Interviewer: The target is hemolysin-coregulated protein from Alteromonadales, and the binder is an 86-residue minibinder.

Target sequence: MAIYLEFEGIKGNVTAEGFENHVLVDSVSFGVSRGLTMESGKMANREVGKPNVSEVSLTKKADNSVSALFKEAVSGSSGKKVTLKFVRTGSDKVEEFMQYALQDCLVSSYHIAADGDEEPTENLTLSFSKCEINYTDYDGSNKSGSPQRAGYDLTSAKAL

Starting binder: GHDPADYEKYQVILREPVITPNGPVNKLVVLDMYVDKKDPGRVKKFELSVQRLPDPNIKPDPGAKERLKKIERLFEALLKEFKARQ

Co-folded model of the target and the binder:
Amino acid sequence: MAIYLEFEGIKGNVTAEGFENHVLVDSVSFGVSRGLTMESGKMANREVGKPNVSEVSLTKKADNSVSALFKEAVSGSSGKKVTLKFVRTGSDKVEEFMQYALQDCLVSSYHIAADGDEEPTENLTLSFSKCEINYTDYDGSNKSGSPQRAGYDLTSAKAL
Amino acid sequence: GHDPADYEKYQVILREPVITPNGPVNKLVVLDMYVDKKDPGRVKKFELSVQRLPDPNIKPDPGAKERLKKIERLFEALLKEFKARQ
């Protein structure tokens, strides 16, 4: 399994067919939480708070995208489209089985460290206004299954 | 390398005020460089971070854009040097 990042206007080092110039990502962290309230002594209603959607956090090794990602973190002011693609080896080629599509995306934090002869490593967080999750369930073969979608719009606090 | 007695640390800091939908923030850019005392032309280790810190008392910094250009040039040079070490 690999994680490829497509950041609008930014090129990385990936050469896989169909994913040329994507950015290779080592890890991604993304979560949603919701507060629940329950009154003591009564079992009537449980109030459900609005979802809290975390920023996307990711780690990667330095590649051709370093200067552009740093510049987005410092001076980026117009949101970009960013897609995180989860891929695996298929029978013929690398196949995408899940993606997170982020709209109006800004780099909210950026970190890079380099020590001696070790490959530099980067950590960054992405702020976004909308996300859409697409998952393809492969039914025991390398054929594509039906896509499943879920999304959330942070500007309106509504499901998509 | 983890022997701080053999290195001198140099730090460049930039604070740039930005207005966001959630209010004013300072962009904090910090570049730390560790230079080998035995080879002063060689940066052994560096770390760069960019983050946004809420600051209700934002003040303009008239030198911020020029310092950002200097940090960008230093960062590009460091990236080139460390890539050549691989």
């Amino acid at each position: 399994m690999a994680i490829y990042l497509e950041f609008e206007g930014i090129k990385g080092n990936v050469t896989a067919e169909g994913f040329e110039n994507h950015v290779l990502v080592d890890s991604v962290s993304f979560g949603v939480s919701r507060g629940l309230t329950m009154e003591s002594g009564k079992m009537a209603n449980r109030e459900v708070g609005k979802p809290n959607v975390s920023e996307v956090s990711l780690t990667k090794k330095a590649d051709n995208s370093v200067s552009a990602l740093f510049k987005e973190a410092v001076s980026g002011s117009s949101g970009k489209k960013v897609t995180l693609k989860f891929v695996r080896t298929g029978s013929d080629k690398v196949e995408e089985f899940m993606q997170y599509a982020l709209q109006d995306c800004l780099v909210s934090s950026y970190h890079i460290a380099a020590d001696g002869d070790e490959e530099p490593t980067e950590n960054l967080t992405l702020s976004f206004s909308k996300c859409e999750i697409n998952y393809t369930d492969y039914d025991g073969s390398n054929k594509s299954g039906s896509p499943q979608r879920a999304g959330y719009d942070l500007t309106s606090a509504k499901a998509l | 390398g983890h022997d701080p007695a053999d290195y001198e640390k140099y730090q460049v800091i930039l604070r740039e005020p930005v207005i966001t939908p959630n209010g004013p923030v300072n962009k904090l850019v910090v570049l730390d460089m560790y230079v080998d005392k035995k080879d002063p032309g060689r940066v052994k280790k560096f770390e760069l971070s960019v983050q946004r810190l809420p600051d209700p008392n934002i003040k303009p910094d008239p030198g911020a854009k020029e310092r950002l250009k200097k940090i960008e040039r230093l960062f590009e040079a460091l990236l080139k040097e460390f890539k050549a070490r691989q």

Where do they meet?

Designer: The binder's third strand pairs with the target's backbone from Tyr110 to Gly116, while its second helix lies against target Val66, Phe70 and Val74. All structures and binding effects here are computed, so experiments might show otherwise.

Interviewer: The first trial makes three binder replacements, V29I, F46N and L79M. Do they weaken or strengthen the association?

Designer: They are predicted to weaken it greatly, so the starting design remains the current lead. In it, binder Phe46 pairs with and rests against target Ala114, binder Leu79 meets target Val66, and binder Val29 grazes target Phe70 and Val74. The variant cannot be placed reliably on the target. Losing the aromatic ring may matter, but no replacement can be singled out.

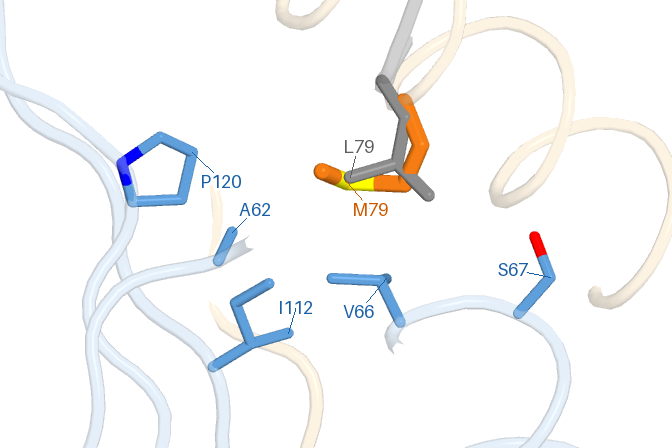
L79M is shown with the old side chain gray, the new one orange, and target residues including Val66, Ile112 and Pro120 blue. The close-ups each come from a single predicted structure, whose polar contacts are dashed; the text counts only contacts that most of the models share.

Interviewer: Does V12Q make the binder stick better?

Designer: Yes, it improves predicted binding and is carried forward. Neither valine nor glutamine at this first-strand position keeps contact with the target, and binder Leu48 and Val50 lose their packing against target Tyr110. The contacts do not explain the gain.

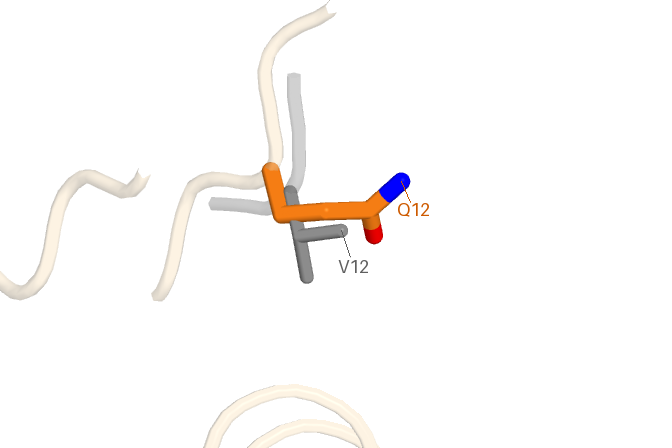
V12Q is shown with no target residue near enough to draw.

Interviewer: Which direction does affinity move with Q51S?

Designer: Predicted affinity stays about level, and the replacement is not kept. Long or short, this polar side chain on the binder's third strand only brushes target Ser108, so there seems to be little to lose.

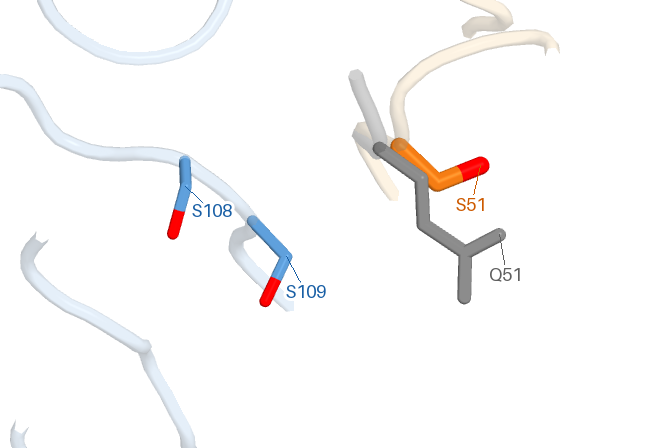
Q51S is shown beside target Ser108 and Ser109.

Interviewer: Does L48W weaken or strengthen the association?

Designer: It sharply weakens the modelled association and is dropped. Binder Leu48, in the middle of the pairing strand, nestles against target Phe70 and Ile112. Tryptophan retains both and reaches target Tyr110, but binder Val50, Leu68 and Phe75 lose touch with target Phe70, Val74 and Val66, respectively. Despite some new contacts along the strand, the large ring probably crowds its hydrophobic neighbours out of place.

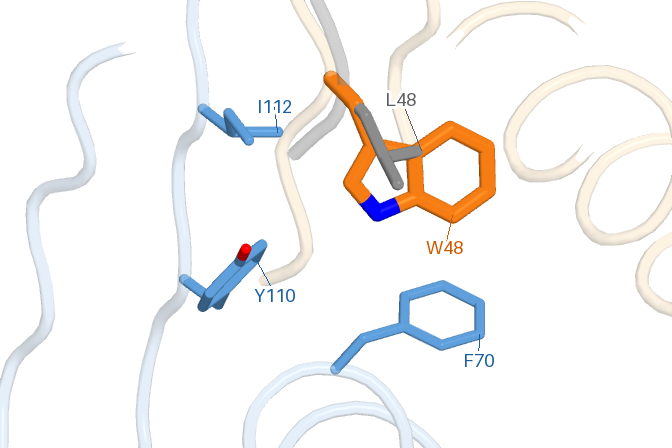
L48W is shown with target Phe70, Tyr110 and Ile112.

Interviewer: Do P4S, N26T and D55N together make the binder stick better?

Designer: Yes, computed binding improves, and all three join the current lead. They sit in the first helix, the second strand and a loop, with no lasting target contact before or after. Elsewhere, binder Glu16 gains packing against target Val74 as binder Lys27 loses it, and binder Val18 reaches target Ser75 and Ser77. That suggests an indirect shift in how the binder sits, though its source is unclear.

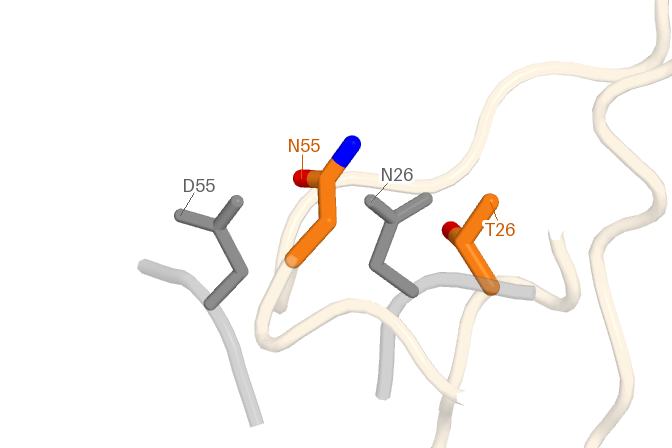
D55N and N26T are shown with no target residue close enough to draw.

Interviewer: Which way does affinity go with K45Q, V50F, I71T and L79D?

Designer: Steeply downward in the prediction, so none is kept. Binder Val50 fits among target Phe70, Ala73, Val74 and Tyr110. Phenylalanine preserves the backbone hydrogen bond but loses packing against both aromatic residues. On the binder's second helix, Thr71 gives up a faint contact with target Phe70, and Asp79 puts a charge where leucine met nonpolar target Val66. These changes plausibly outweigh the new hydrogen bond from binder Gln45 to target Asp115.

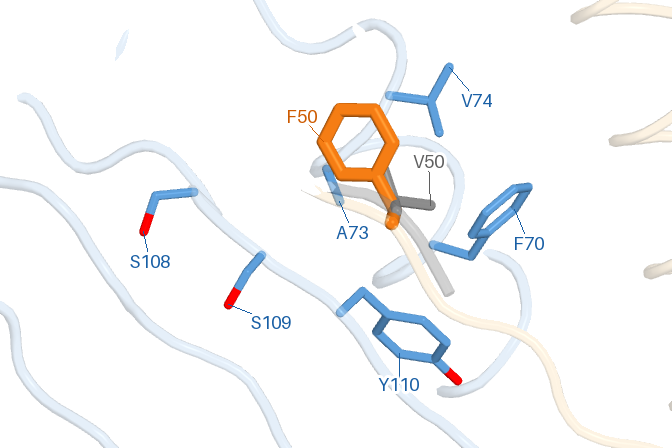
V50F is shown with target Phe70, Ala73, Val74 and Tyr110.

Interviewer: Do H2D, N57D, L68F and E72L weaken or strengthen the association?

Designer: They are expected to do neither, and the current lead stands. The two loop positions stay clear of the target. On the binder's second helix, Phe68 adds target Phe70 to the existing contact with target Val74, and binder Leu72 settles against target Phe70 and Lys71, which glutamate only skimmed. More hydrophobic contact does not automatically give a better design.

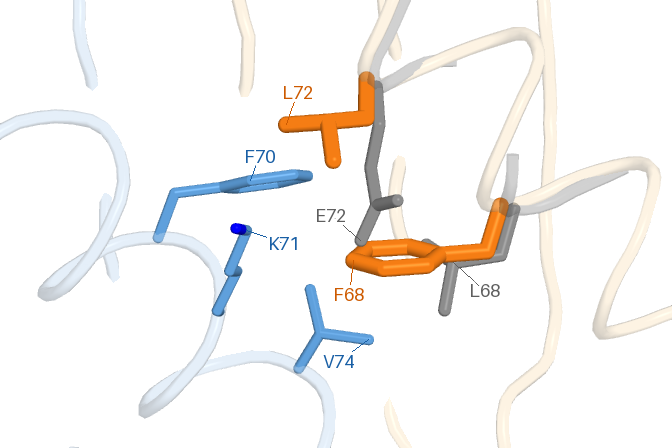
L68F and E72L are shown with target Phe70, Lys71 and Val74.

Interviewer: Does the binder stick better with K27W, K45Y and V50W?

Designer: No, predicted binding is much worse, and the set is discarded. Binder Lys27, on the second strand, donates hydrogen bonds to the backbone of target Ala73 and Val107. Tryptophan trades these for contact with target Val74. Binder Trp50 loses packing against target Phe70 and Tyr110, meeting target Ser108 and Ser109 instead. Binder Tyr45 covers more of the target strand than lysine did, but the lost bonds and an oversized side chain at binder position 50 may count for more.

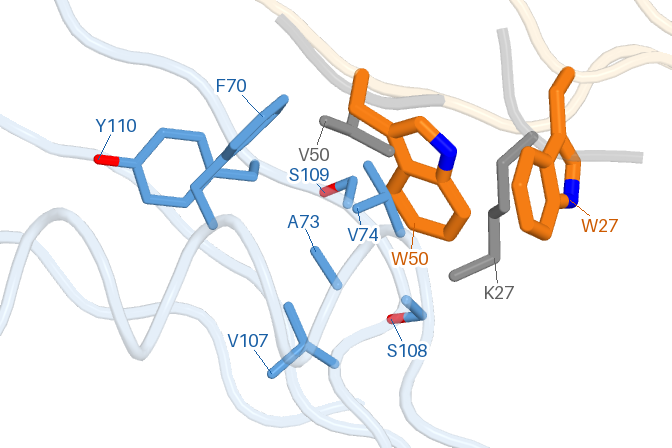
V50W and K27W are shown with target Phe70, Ala73, Val74 and Val107 through Tyr110.

Interviewer: Where does affinity move with E47Y, E72G and F75N?

Designer: Downward, as modelled, so the current lead is unchanged. Binder Phe75 reaches from the second helix to target Val66, Phe70 and Ile112, whereas the small, polar asparagine only grazes that patch. Binder Tyr47 meets target Ala113 just as glutamate did. Binder position 72 remains a marginal contact, although glycine could loosen the helix. Losing the ring is a likely cause, but this trial does not isolate it.

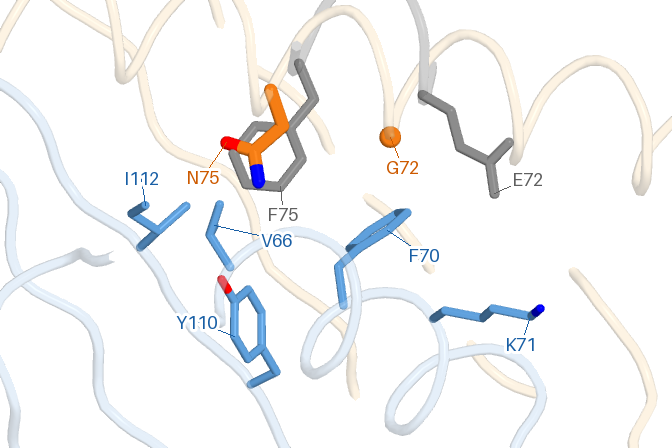
F75N and E72G are shown with target Val66, Phe70, Lys71, Tyr110 and Ile112.

Interviewer: Is the association weaker or stronger with E47N, L48F and F75H?

Designer: Far weaker, by prediction, and these are left behind. Binder Phe48 keeps leucine's partners, but binder His75 holds only target Phe70, letting go of target Val66 and Ile112. Binder Asn47 scarcely reaches target Ala113, and the contacts of binder Glu16 and Val18 disappear. A more polar ring beside a bulkier strand residue may fit this hydrophobic patch poorly.

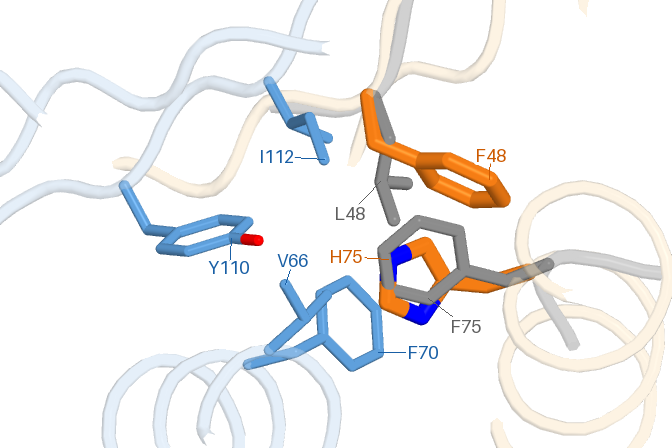
L48F and F75H are shown with target Val66, Phe70, Tyr110 and Ile112.

Interviewer: Do R52M, L68V and Q86R help the binder stick?

Designer: No, they make computed binding worse and are not retained. Binder Met52 extends the backbone pairing to target Ser108, which arginine hardly reached. Binder Val68 still meets target Val74, and the binder's last residue still meets target Glu119. Elsewhere, some packing is gained and some lost, and binder Lys27 loses its hydrogen bond to target Val107. These mixed changes offer no clear explanation.

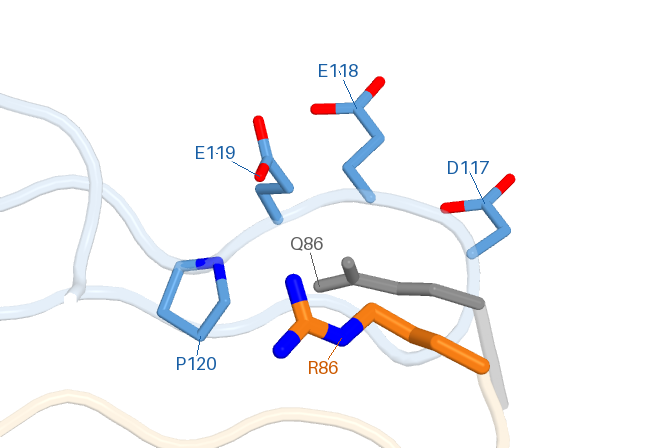
Q86R is shown with target Asp117, Glu118, Glu119 and Pro120.

Interviewer: Which direction does affinity take with E16D, L48I, L68F and F75Y?

Designer: It is predicted to fall a long way, so the current lead holds. The shorter binder Asp16 no longer reaches target Val74, while binder Ile48 and Phe68 keep the old partners. Binder Tyr75 retains phenylalanine's packing and adds a hydrogen bond to target Tyr110. Burying a hydroxyl, or changing the branching at binder position 48, could cost more than that bond returns, but the contacts alone do not settle it.

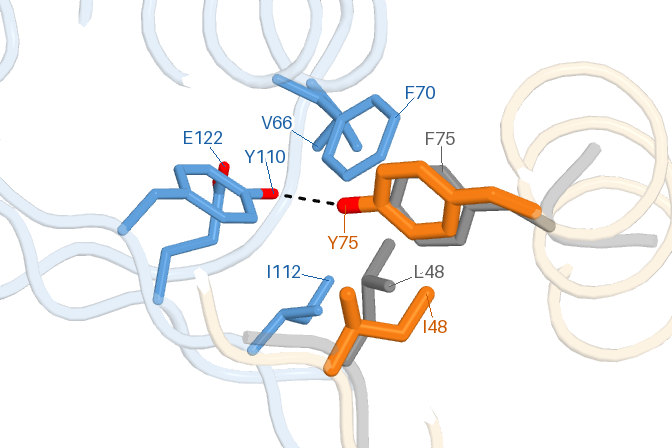
F75Y and L48I are shown with target Val66, Phe70, Tyr110, Ile112 and Glu122.

Interviewer: Do T20V, N22V, S49T and G63D weaken or strengthen the association?

Designer: They strengthen it in the prediction, and all four enter the current lead. On the binder's first strand, Val22 lies against target Val74 and Ser75, where asparagine had no stable contact, while binder position 20 leaves target Leu106 and just brushes target Val74. Binder Thr49 rests on target His111 more fully than serine did, and binder Asp63 sits in a loop off the interface.

Binder Lys27 and Glu47 gain hydrogen bonds to target Ser108 and His111, respectively, although binder Glu16 and Val18 lose their contacts. Valine and threonine suit strands, and valine suits the nonpolar target Val74. Both effects may help, but the credit belongs to the group.

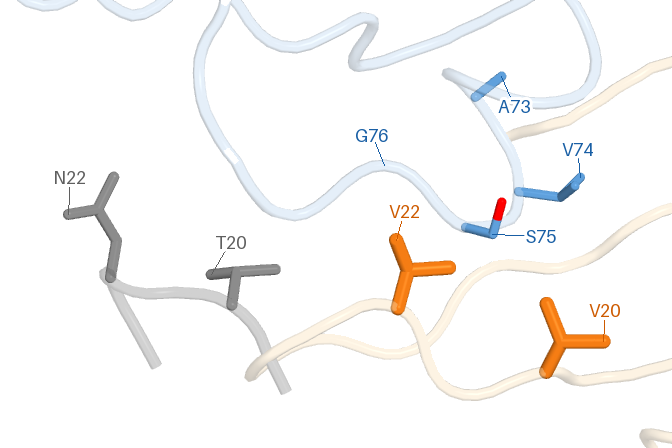
N22V and T20V are shown near target Ala73 through Gly76, with the old binder laid onto the new pose.

Interviewer: Does the binder stick better with Y10F, F82N and R85A?

Designer: No, expected binding stays roughly where it was, and they are not adopted. Removing the hydroxyl of binder Tyr10 removes its hydrogen bond to target Asp115. Binder Asn82 exchanges packing against target Ala114 for contact with target Pro120 and a hydrogen bond to the backbone of target Glu118. Binder Ala85 sits against target Asp117, which arginine only grazed. The gains and losses may cancel.

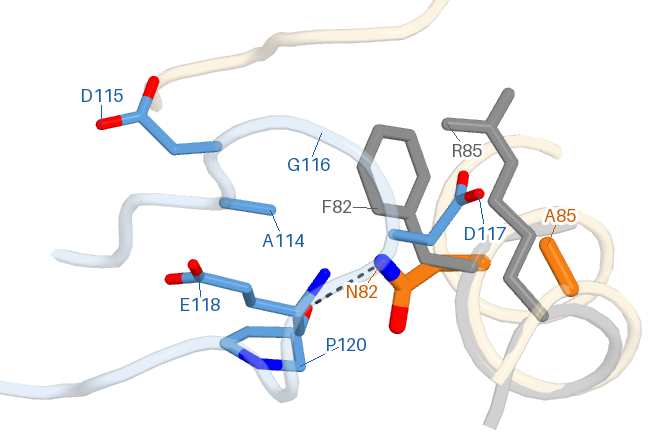
F82N and R85A are shown with target Ala114, Asp117, Glu118 and Pro120.

Interviewer: Which way does affinity move with L48W, V50Q and Q51N?

Designer: Far downward, as computed, so they are rejected. Binder Leu48 and Val50 normally cover the hydrophobic patch around target Phe70, while binder Gln51 lightly touches target Ser109. No dependable bound structure emerges for the variant. L48W was already very damaging alone, and a polar glutamine in place of valine may add to the problem.

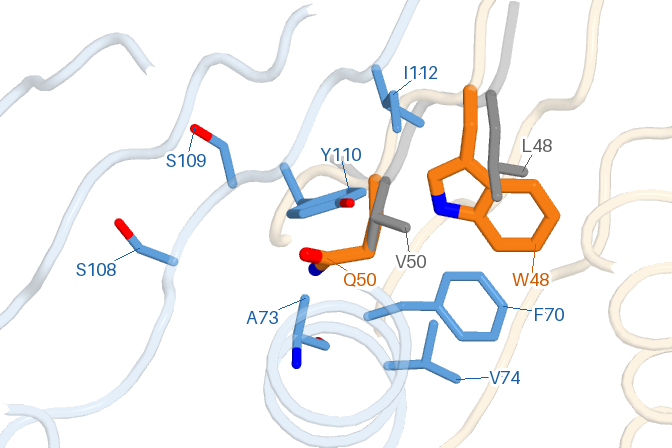
V50Q and L48W are shown with target Phe70, Ala73, Val74, Tyr110 and Ile112.

Interviewer: Which design is best overall?

Designer: The one carrying P4S, V12Q, T20V, N22V, N26T, S49T, D55N and G63D. It is predicted to bind far better than the starting design, and its interface is modelled with confidence.

Final binder: GHDSADYEKYQQILREPVIVPVGPVTKLVVLDMYVDKKDPGRVKKFELTVQRLPNPNIKPDPDAKERLKKIERLFEALLKEFKARQ

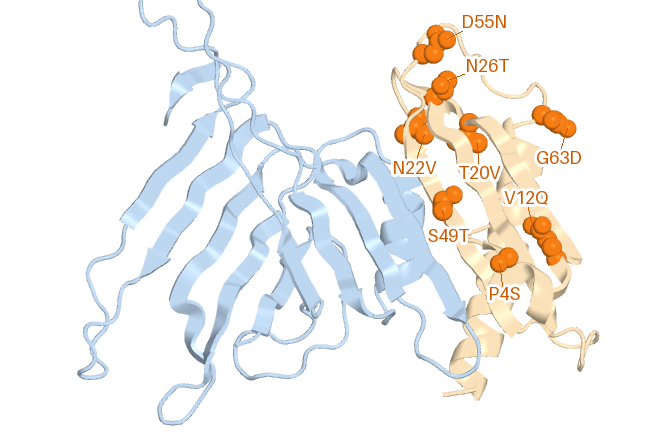
The final complex is shown with the target pale blue, the binder pale orange, and side chains that differ from the start as orange spheres.

Interviewer: What does this target want from a binder?

Designer: The predictions favor a strand whose backbone pairs binder positions 44, 46, 48 and 50 with target Gly116, Ala114, Ile112 and Tyr110. They favor modest aliphatic side chains at binder Leu48 and Val50, with the plain aromatic ring of binder Phe75 completing the cluster around target Phe70. Binder Phe46, Leu68 and Leu79 supply nonpolar packing on either side.

At the rim, the favored design has binder Lys27 donating hydrogen bonds to the target backbone, binder Val22 against target Val74, and binder Glu47 and Thr49 at target His111, though their separate contributions are untested. Replacements away from the interface can also help.

The predictions argue against tryptophan at binder position 48. Less directly, since the evidence comes from combined replacements, they also disfavor bulky or polar residues at binder position 50, polar groups at 46 and 75, and charge at 79. Above all, they favor preserving the fit of the hydrophobic centre while refining what surrounds it.